Reading the interface between a minibinder and a bacterial thioesterase domain

The binder covers a patch of beta strands, flanked by helices and loops, on a bacterial thioesterase domain-containing protein. All structures and binding outcomes described here are computational predictions, and none has been measured in a laboratory.

Target sequence: MNLQKMTGLELLRAVVAGQLSPSAMARTVPMTFVDVDFGRVKITARADERHLNPMGGVHGGFAATVLDSVTGCAVHSTLEAGVGYGTIDLQVKMLRPVPRDQELVAEGSTVHVSRNIATSEGTLKSADGKLLATATATCFLKKP

Starting binder, 71 residues: RPPSARAILLDEEGREVLRAHATADSYSIKSPGKVSGKAAQRFARLARELAPQGGEYEFVVDARNRLRRVR

Computed backbone of the complex, before any changes:
């Protein structure tokens, strides 16, 4: 497998298929890539006791980390081989408390791609479909 | 307003797998189906290349991931 010649979509599909390891962050904030299309990413995530704030609720940083992943990977899924990206703005709205110890669904969608900039958006939902958080992201694109 | 093209990509069964609205330098997308990364990148590039002419375009992706314009 020659990673330098793979498009972003090919790389992410290899992660979904278990052919490439996900990032170490996906173990610290438990996330599983379940589906990828050109400009779309679906992740499941699960919060546990490690992700609690002092009051016992799930830390807002959990949702932000998951949404950073789906919005960034949605952009990545549109990129040609060797094109890098970096998130330069991530805006998260925390709409409902995130429940612990249950499967959550996050989806990212690319909105626009230009020469140096891409934008995407994301949602985090509970298993029963309640909207927990939303995000928008702007990514800088770095050509080889 | 810069000229733009609207393009759809169909599979061989006629199902829409990708849709783009492009200018020469940018595009917006929807992805209702699955497509290879290389075919998707080529489709997005073709939509941008057609943007100066304007108009609406249809392509088909075959089993070997080649794109063919049908409209």
């Amino acid at each position: 497998m020659n990673l330098q010649k793979m498009t972003g979509l090919e790389l992410l599909r290899a992660v979904v298929a278990g052919q490439l390891s996900p990032s170490a962050m996906a173990r610290t904030v438990p996330m599983t890539f379940v589906d990828v299309d050109f400009g779309r990413v679906k992740i499941t995530a699960r919060a546990d006791e490690r992700h609690l704030n002092p009051m016992g609720g799930v830390h807002g940083g959990f949702a932000a980390t998951v949404l950073d992943s789906v919005t960034g990977c949605a952009v990545h899924s549109t990129l040609e081989a060797g094109v890098g990206y970096g998130t330069i703005d991530l805006q998260v709205k925390m709409l409902r408390p995130v429940p612990r110890d249950q499967e959550l669904v996050a989806e990212g969608s690319t909105v626009h791609v230009s020469r140096n900039i891409a934008t995407s958006e994301g949602t985090l939902k509970s298993a029963d479909g309640k909207l927990l958080a939303t995000a928008t992201a702007t990514c800088f694109l770095k050509k080889p | 307003r810069p000229p733009s093209a609207r393009a759809i990509l169909l599979d061989e069964e006629g199902r829409e797998v990708l849709r783009a609205h492009a200018t020469a330098d940018s595009y917006s997308i929807k992805s209702p189906g699955k497509v290879s990364g290389k075919a998707a990148q080529r489709f997005a590039r073709l939509a941008r290349e057609l943007a100066p002419q304007g108009g609406e375009y249809e392509f088909v992706v075959d089993a070997r991931n080649r794109l063919r314009r049908v409209r």

The target's strands present Asp35 to Phe38 and Thr110 to Val113, with Ser114 and Arg115 in a loop. Lys5, Glu10, Arg13 and Thr78 lie in helices, and Glu80 in another loop. Every mutation is in the binder, and each mutant is compared with the baseline, the best design up to that point.

1. What happens with Asp25Met/Gln41Glu, in a loop and the helix? Result: the calculation disfavors the pair. Asp25 only grazes the target, but Gln41 rests against target Phe38 and Glu80 and hydrogen bonds to the Thr78 backbone. The mutant has no reliable pose. Repulsion between Glu41 and target Glu80 is plausible, though neither mutation is tested alone.

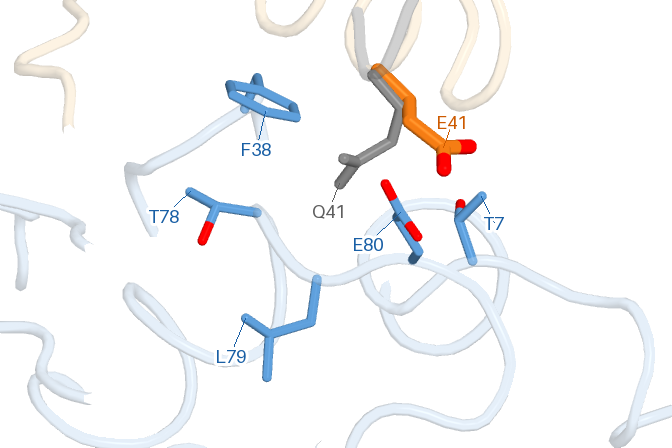
Gln41Glu near target Phe38, Thr78 and Glu80, with the old side chain gray, the new one orange and the target's residues blue. Here and below, any dashes link polar atoms that lie close in one sampled model; some don't hold up in repeat predictions, and the text doesn't count them.

2. How does Ser28Gly, in the third strand, fare? Result: the calculation has no real preference, and the baseline stays. The serine's hydrogen bond to target His112 disappears, and glycine merely brushes Val111. That bond seems to contribute little.

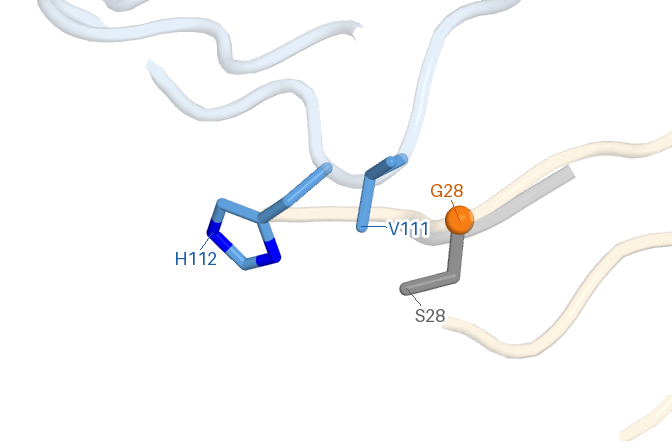
Ser28Gly beside target Val111 and His112.

3. What about Tyr27Gln/Pro32Ala/Ala40Val/Arg45Val? Result: this set is strongly disfavored. In the baseline, Tyr27 lies against target Phe38 and Val113, Ala40 also touches Phe38, and Arg45 forms a salt bridge with Glu80. Pro32 hardly reaches the target. The mutant cannot be placed with confidence, perhaps because it gives up aromatic packing and a charge pair together.

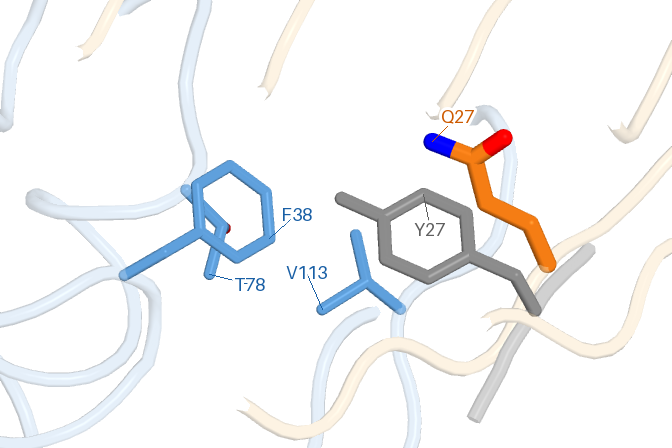
Tyr27Gln with target Phe38, Thr78 and Val113.

4. What does Ile29Pro do in the third strand? Result: it is strongly favored by the calculation and becomes the baseline. Isoleucine packs against target Phe38, whereas proline meets both Phe38 and Thr110. Binder Ser28 trades its bond to His112 for one to the Val111 backbone, and Tyr27 gains one to the Thr78 backbone. Proline often disrupts strands, but here its compact, rigid ring may seat the strand more snugly.

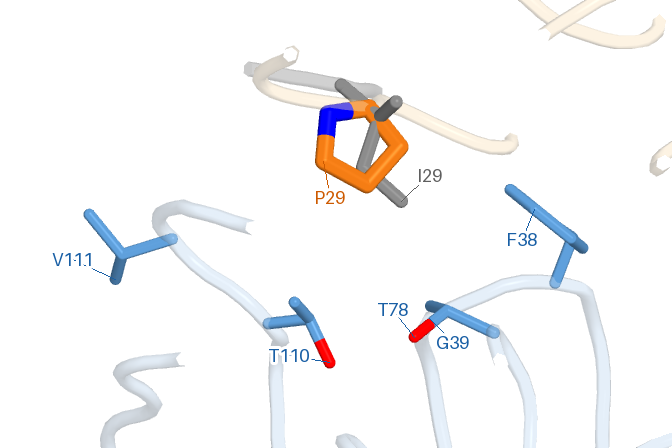
Ile29Pro among target Phe38, Thr110 and Val111.

5. Where does Asp25Glu/Tyr27Gln/Ser31Gln/Arg45Ala lead? Result: the calculation disfavors it heavily. Baseline Asp25 pairs with target Arg115, Ser31 hydrogen bonds to Phe38 and Arg40, and Arg45 is only just in reach of Glu80. No dependable pose remains. Losing the Tyr27 ring from Phe38 and Val113 is again a suspect, but the other mutations may share the blame.

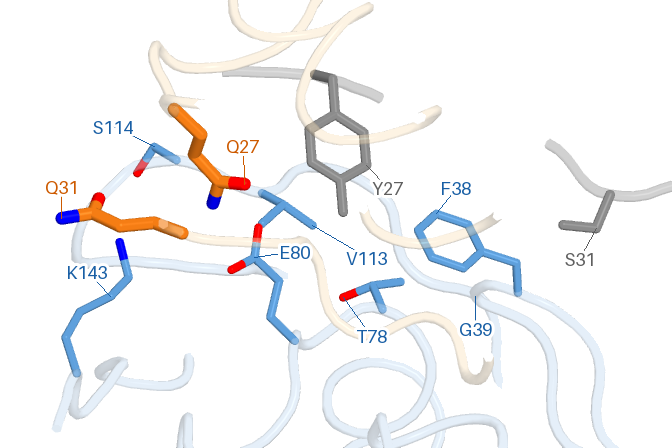
Tyr27Gln and Ser31Gln, laid onto the baseline pose, with target Phe38, Thr78 and Val113.

6. How is Tyr27Lys/Ser28Ala/Ser31Arg/Lys34Pro received? Result: it is strongly disfavored. The mutations remove the tyrosine ring, the serine hydroxyls that bond to the target backbone, and the lysine that bridges to target Asp35 and Asp37. The mutant's placement is uncertain. Burying a lysine beside Phe38 and leaving those aspartates unpaired could both be costly.

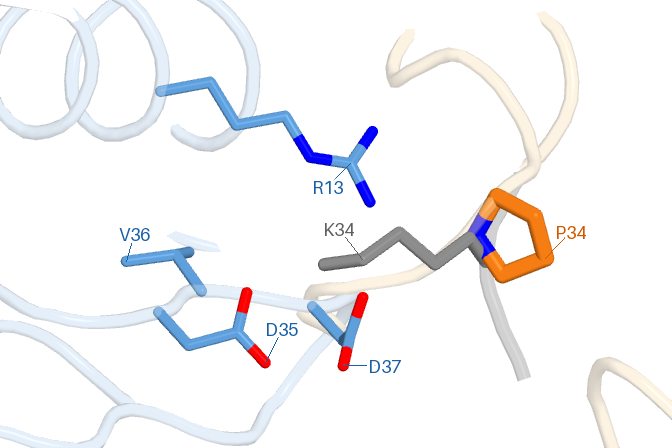
Lys34Pro, laid onto the baseline pose, with target Arg13, Asp35 and Asp37.

7. What comes of Ile8Thr/Gln41Asn, in the first strand and the helix? Result: the calculation favors the pair, and both are carried forward. Position 8 has no steady target contact with either residue. Asn41 keeps glutamine's contact with target Glu80 and its bond to the Thr78 backbone, drops the bond to Leu79, and adds packing on Phe38. Binder Tyr27 loses its own bond to Thr78. The shorter neutral amide may fit better, although Thr8 could matter through the binder's fold.

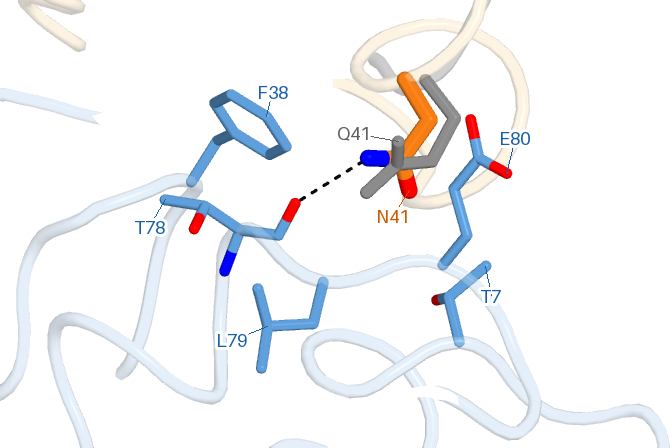
Gln41Asn near target Phe38, Thr78 and Glu80.

8. And Val35Ile/Arg45His, in the loop and the helix? Result: the pair is disfavored by a wide margin. Ile35 keeps valine's backbone hydrogen bond to target Arg13, but His45 loses arginine's salt bridge to Glu80. Binder Ser31 also loses its hydrogen bonds and Asn41 leaves Phe38, while Tyr27 regains its bond to Thr78. Histidine, shorter and mostly uncharged, is the likelier cause, though this is not isolated.

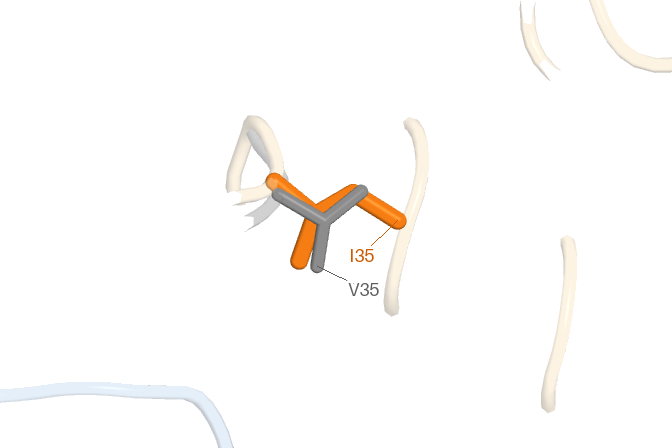
Val35Ile, with no target residue close enough to be drawn.

9. What follows from Leu18Ala/Ala40Lys, in the second strand and the helix? Result: the calculation comes down strongly against it. Both original residues pack on target Phe38, and the mutant has no trustworthy pose. Shrinking the leucine probably leaves a gap, while the lysine may crowd the ring with a long, charged chain.

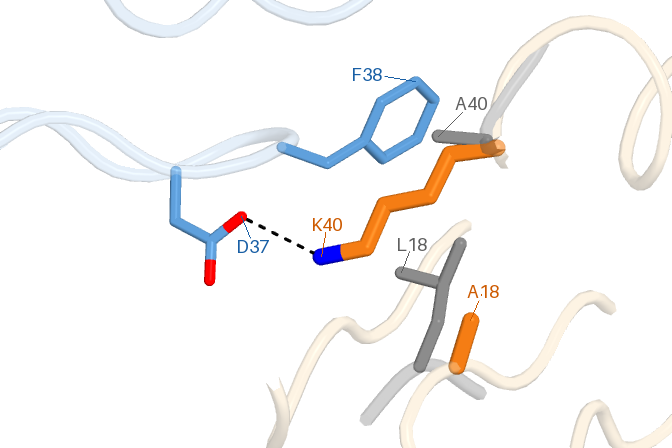
Ala40Lys and Leu18Ala with target Asp37 and Phe38.

10. How does Pro32Gly/Arg42Glu/Ala44Val/Gln53Glu compare? Result: it is favored, and all four mutations enter the baseline. None of the old residues touches the target steadily, and of the new ones only Val44 does, packing on Phe38. Binder Lys34 gains a bond to the target's Val36 backbone, while Ser31's bonds and Asn41's contact with Phe38 are lost. Extra nonpolar cover for Phe38 is an appealing explanation, but the credit belongs to the set.

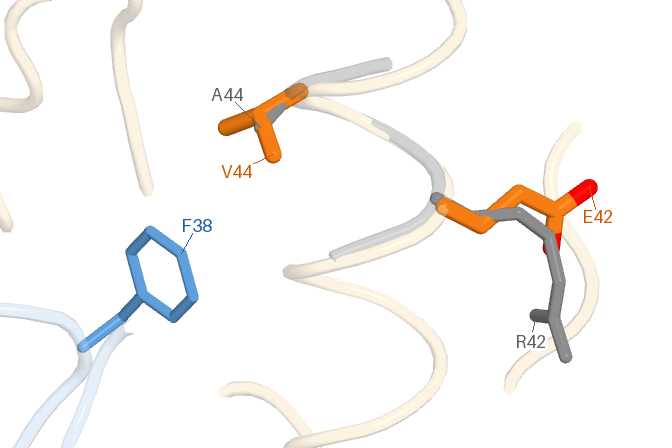
Ala44Val and Arg42Glu with target Phe38.

11. Does Lys38Arg, in the helix, make a difference? Result: the calculation rates it about level, so lysine stays. Both residues hydrogen bond to the target's Lys5 backbone and form a salt bridge with Glu10. Arginine also packs on Glu10, with no evident benefit.

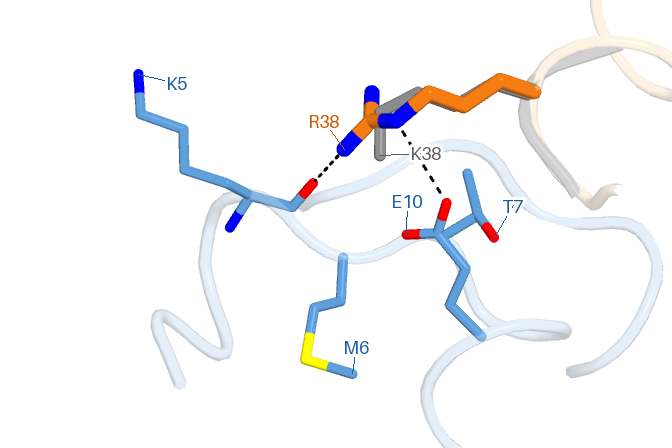
Lys38Arg beside target Lys5 and Glu10.

12. What is the effect of Val44Glu, further along the helix? Result: it is disfavored by the calculation. Valine packs on target Phe38, whereas glutamate scarcely reaches it, and a restored bond from binder Tyr27 to Thr78 does not compensate. This single mutation suggests that a nonpolar side chain suits the aromatic ring better than a carboxylate.

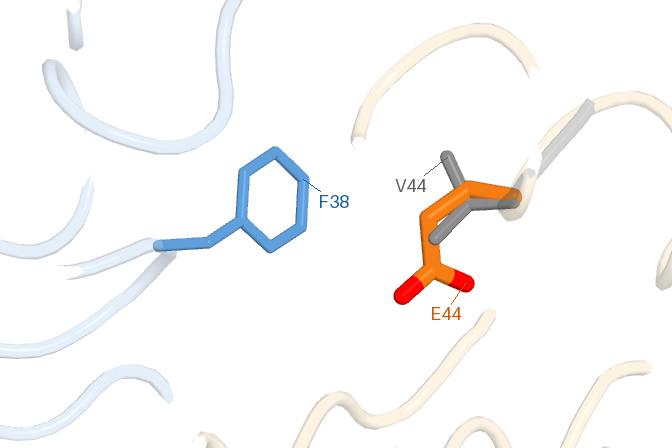
Val44Glu beside target Phe38.

13. What of Ser26Ala/Gly33Ala/Lys34Tyr/Asn41Asp? Result: the calculation strongly disfavors the combination. In the baseline, Ser26 rests on target Ser114, Gly33 skims Asp37, Lys34 pairs with Asp35 and Asp37, and Asn41 lies against Glu80. No convincing pose is found. Removing a positive charge from one acidic spot and adding a negative charge at another may explain this.

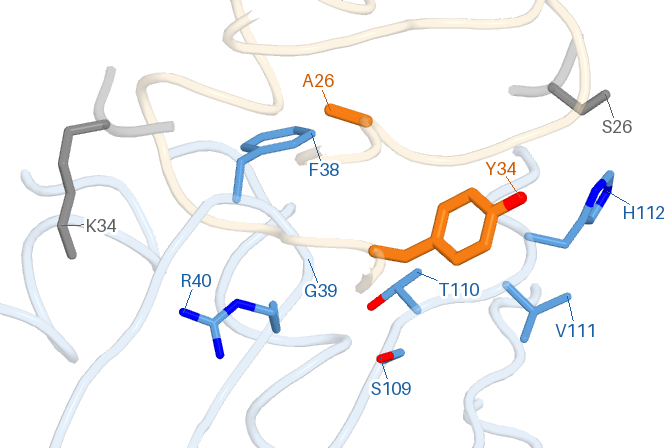
Lys34Tyr and Ser26Ala, laid onto the baseline pose, with target residues including Phe38, Arg40 and His112.

14. How does Lys38Tyr fare? Result: it is neither favored nor disfavored, and the baseline is kept. Tyrosine loses the salt bridge to target Glu10 but still bonds to the Lys5 backbone, and it packs on Thr7 and Glu10. Binder Gly37 gains a backbone bond to Glu10, and Asn41 returns to Phe38. These contacts may offset the lost charge pair.

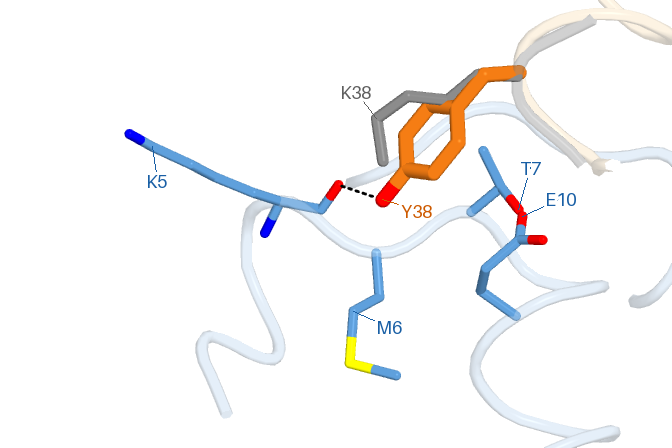
Lys38Tyr beside target Lys5, Thr7 and Glu10.

15. What does Pro29Glu bring to the third strand? Result: it is heavily disfavored. Glutamate still touches target Phe38, but a hydrogen bond to Thr110 replaces proline's packing there, and binder Ser28 loses its bond to Val111. Since isoleucine also trails proline, the ring's shape or rigidity probably matters, beyond simply being nonpolar.

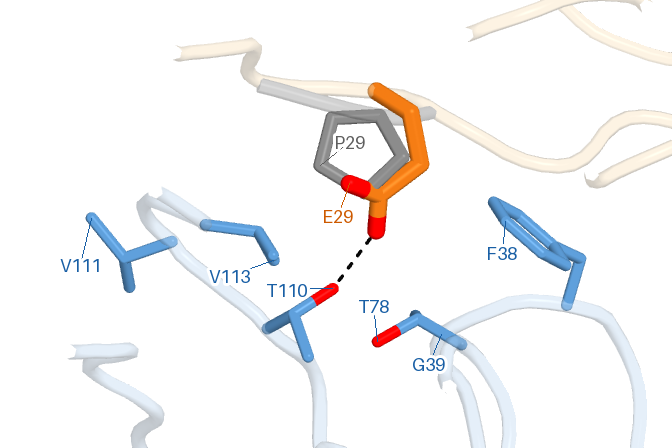
Pro29Glu among target Phe38, Thr110 and Val111.

16. What happens with Ser26Leu/Tyr27Leu/Val35Gln/Gly37Thr? Result: the calculation disfavors it by a large margin. Baseline Ser26 and Tyr27 lie along target Ser114 and Val113, Val35 bonds to Arg13 through its backbone, and Gly37 sits lightly against Leu9 and Glu10. The mutant's pose is unresolved. Larger residues at 26 and 37 may not fit, and leucine may be a poor substitute for the tyrosine ring.

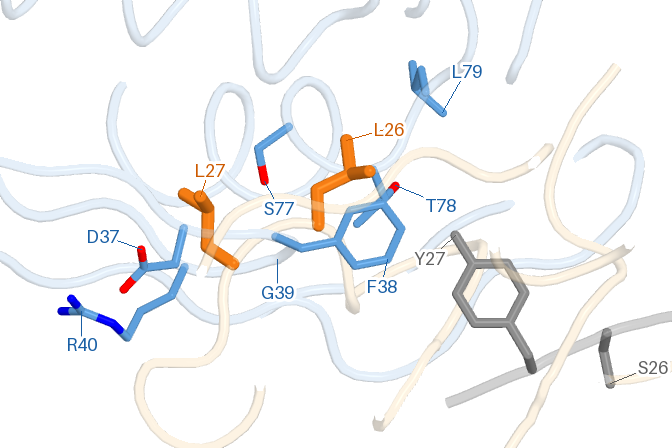
Tyr27Leu and Ser26Leu, laid onto the baseline pose, with target residues including Phe38 and Thr78.

17. Where does Ala20Ile/Ser36Asp/Ala63Ser/Asn65Asp stand? Result: the calculation sees little difference, so the baseline remains. Positions 20, 63 and 65 make no steady target contact. Ser36 lightly touches target Leu9 and Arg13, whereas Asp36 sits near the like charge of target Glu10. Binder Gly32 and Gly33 gain backbone bonds and Lys34 moves clear of Arg13, but Pro29 leaves Phe38 and Lys34 loses its bond to Val36. Gains and losses may cancel.

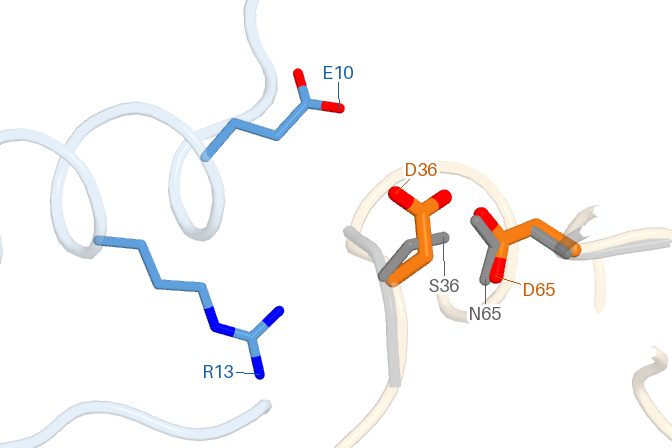
Ser36Asp and Asn65Asp with target Glu10 and Arg13.

The best design overall is mutant 10, which carries Ile8Thr/Ile29Pro/Pro32Gly/Gln41Asn/Arg42Glu/Ala44Val/Gln53Glu. The calculation strongly favors it over the start and models its interface with confidence.

Final binder: RPPSARATLLDEEGREVLRAHATADSYSPKSGGKVSGKAANEFVRLARELAPEGGEYEFVVDARNRLRRVR

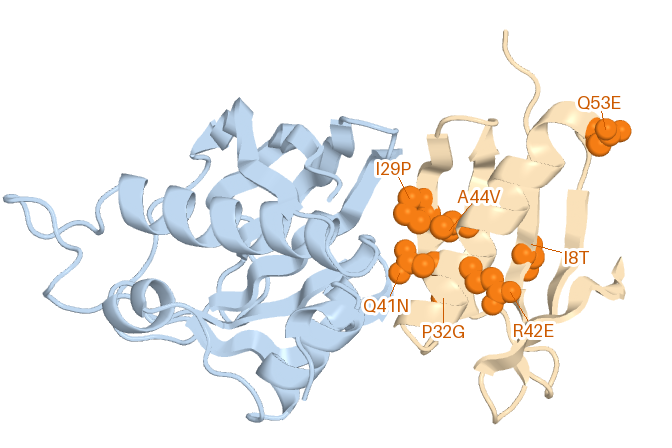
The final complex, with the target pale blue, the binder pale orange and the side chains that differ from the start as orange spheres.

What does this target want? The predictions favor a nonpolar surround for its Phe38, supplied by binder Leu18, Tyr27, Pro29, Ala40 and Val44. Single mutations support proline at 29 most clearly, and valine over glutamate at 44. Tyr27 also pairs its backbone with target Val113, and every mutant replacing it is strongly disfavored, though each carries other mutations.

Around this core, the favored design sets Lys34 against target Asp35 and Asp37, and places Arg45 and a neutral Asn41 by Glu80. Binder position 38 accepts lysine, arginine or tyrosine, each able to reach the target's Lys5 backbone. The predictions argue against glutamate at 29 or 44. Less certainly, because the mutations come in groups, they also argue against an acid at 41, against shrinking Leu18 or enlarging Ala40, and against removing the positive charge at 34 or 45.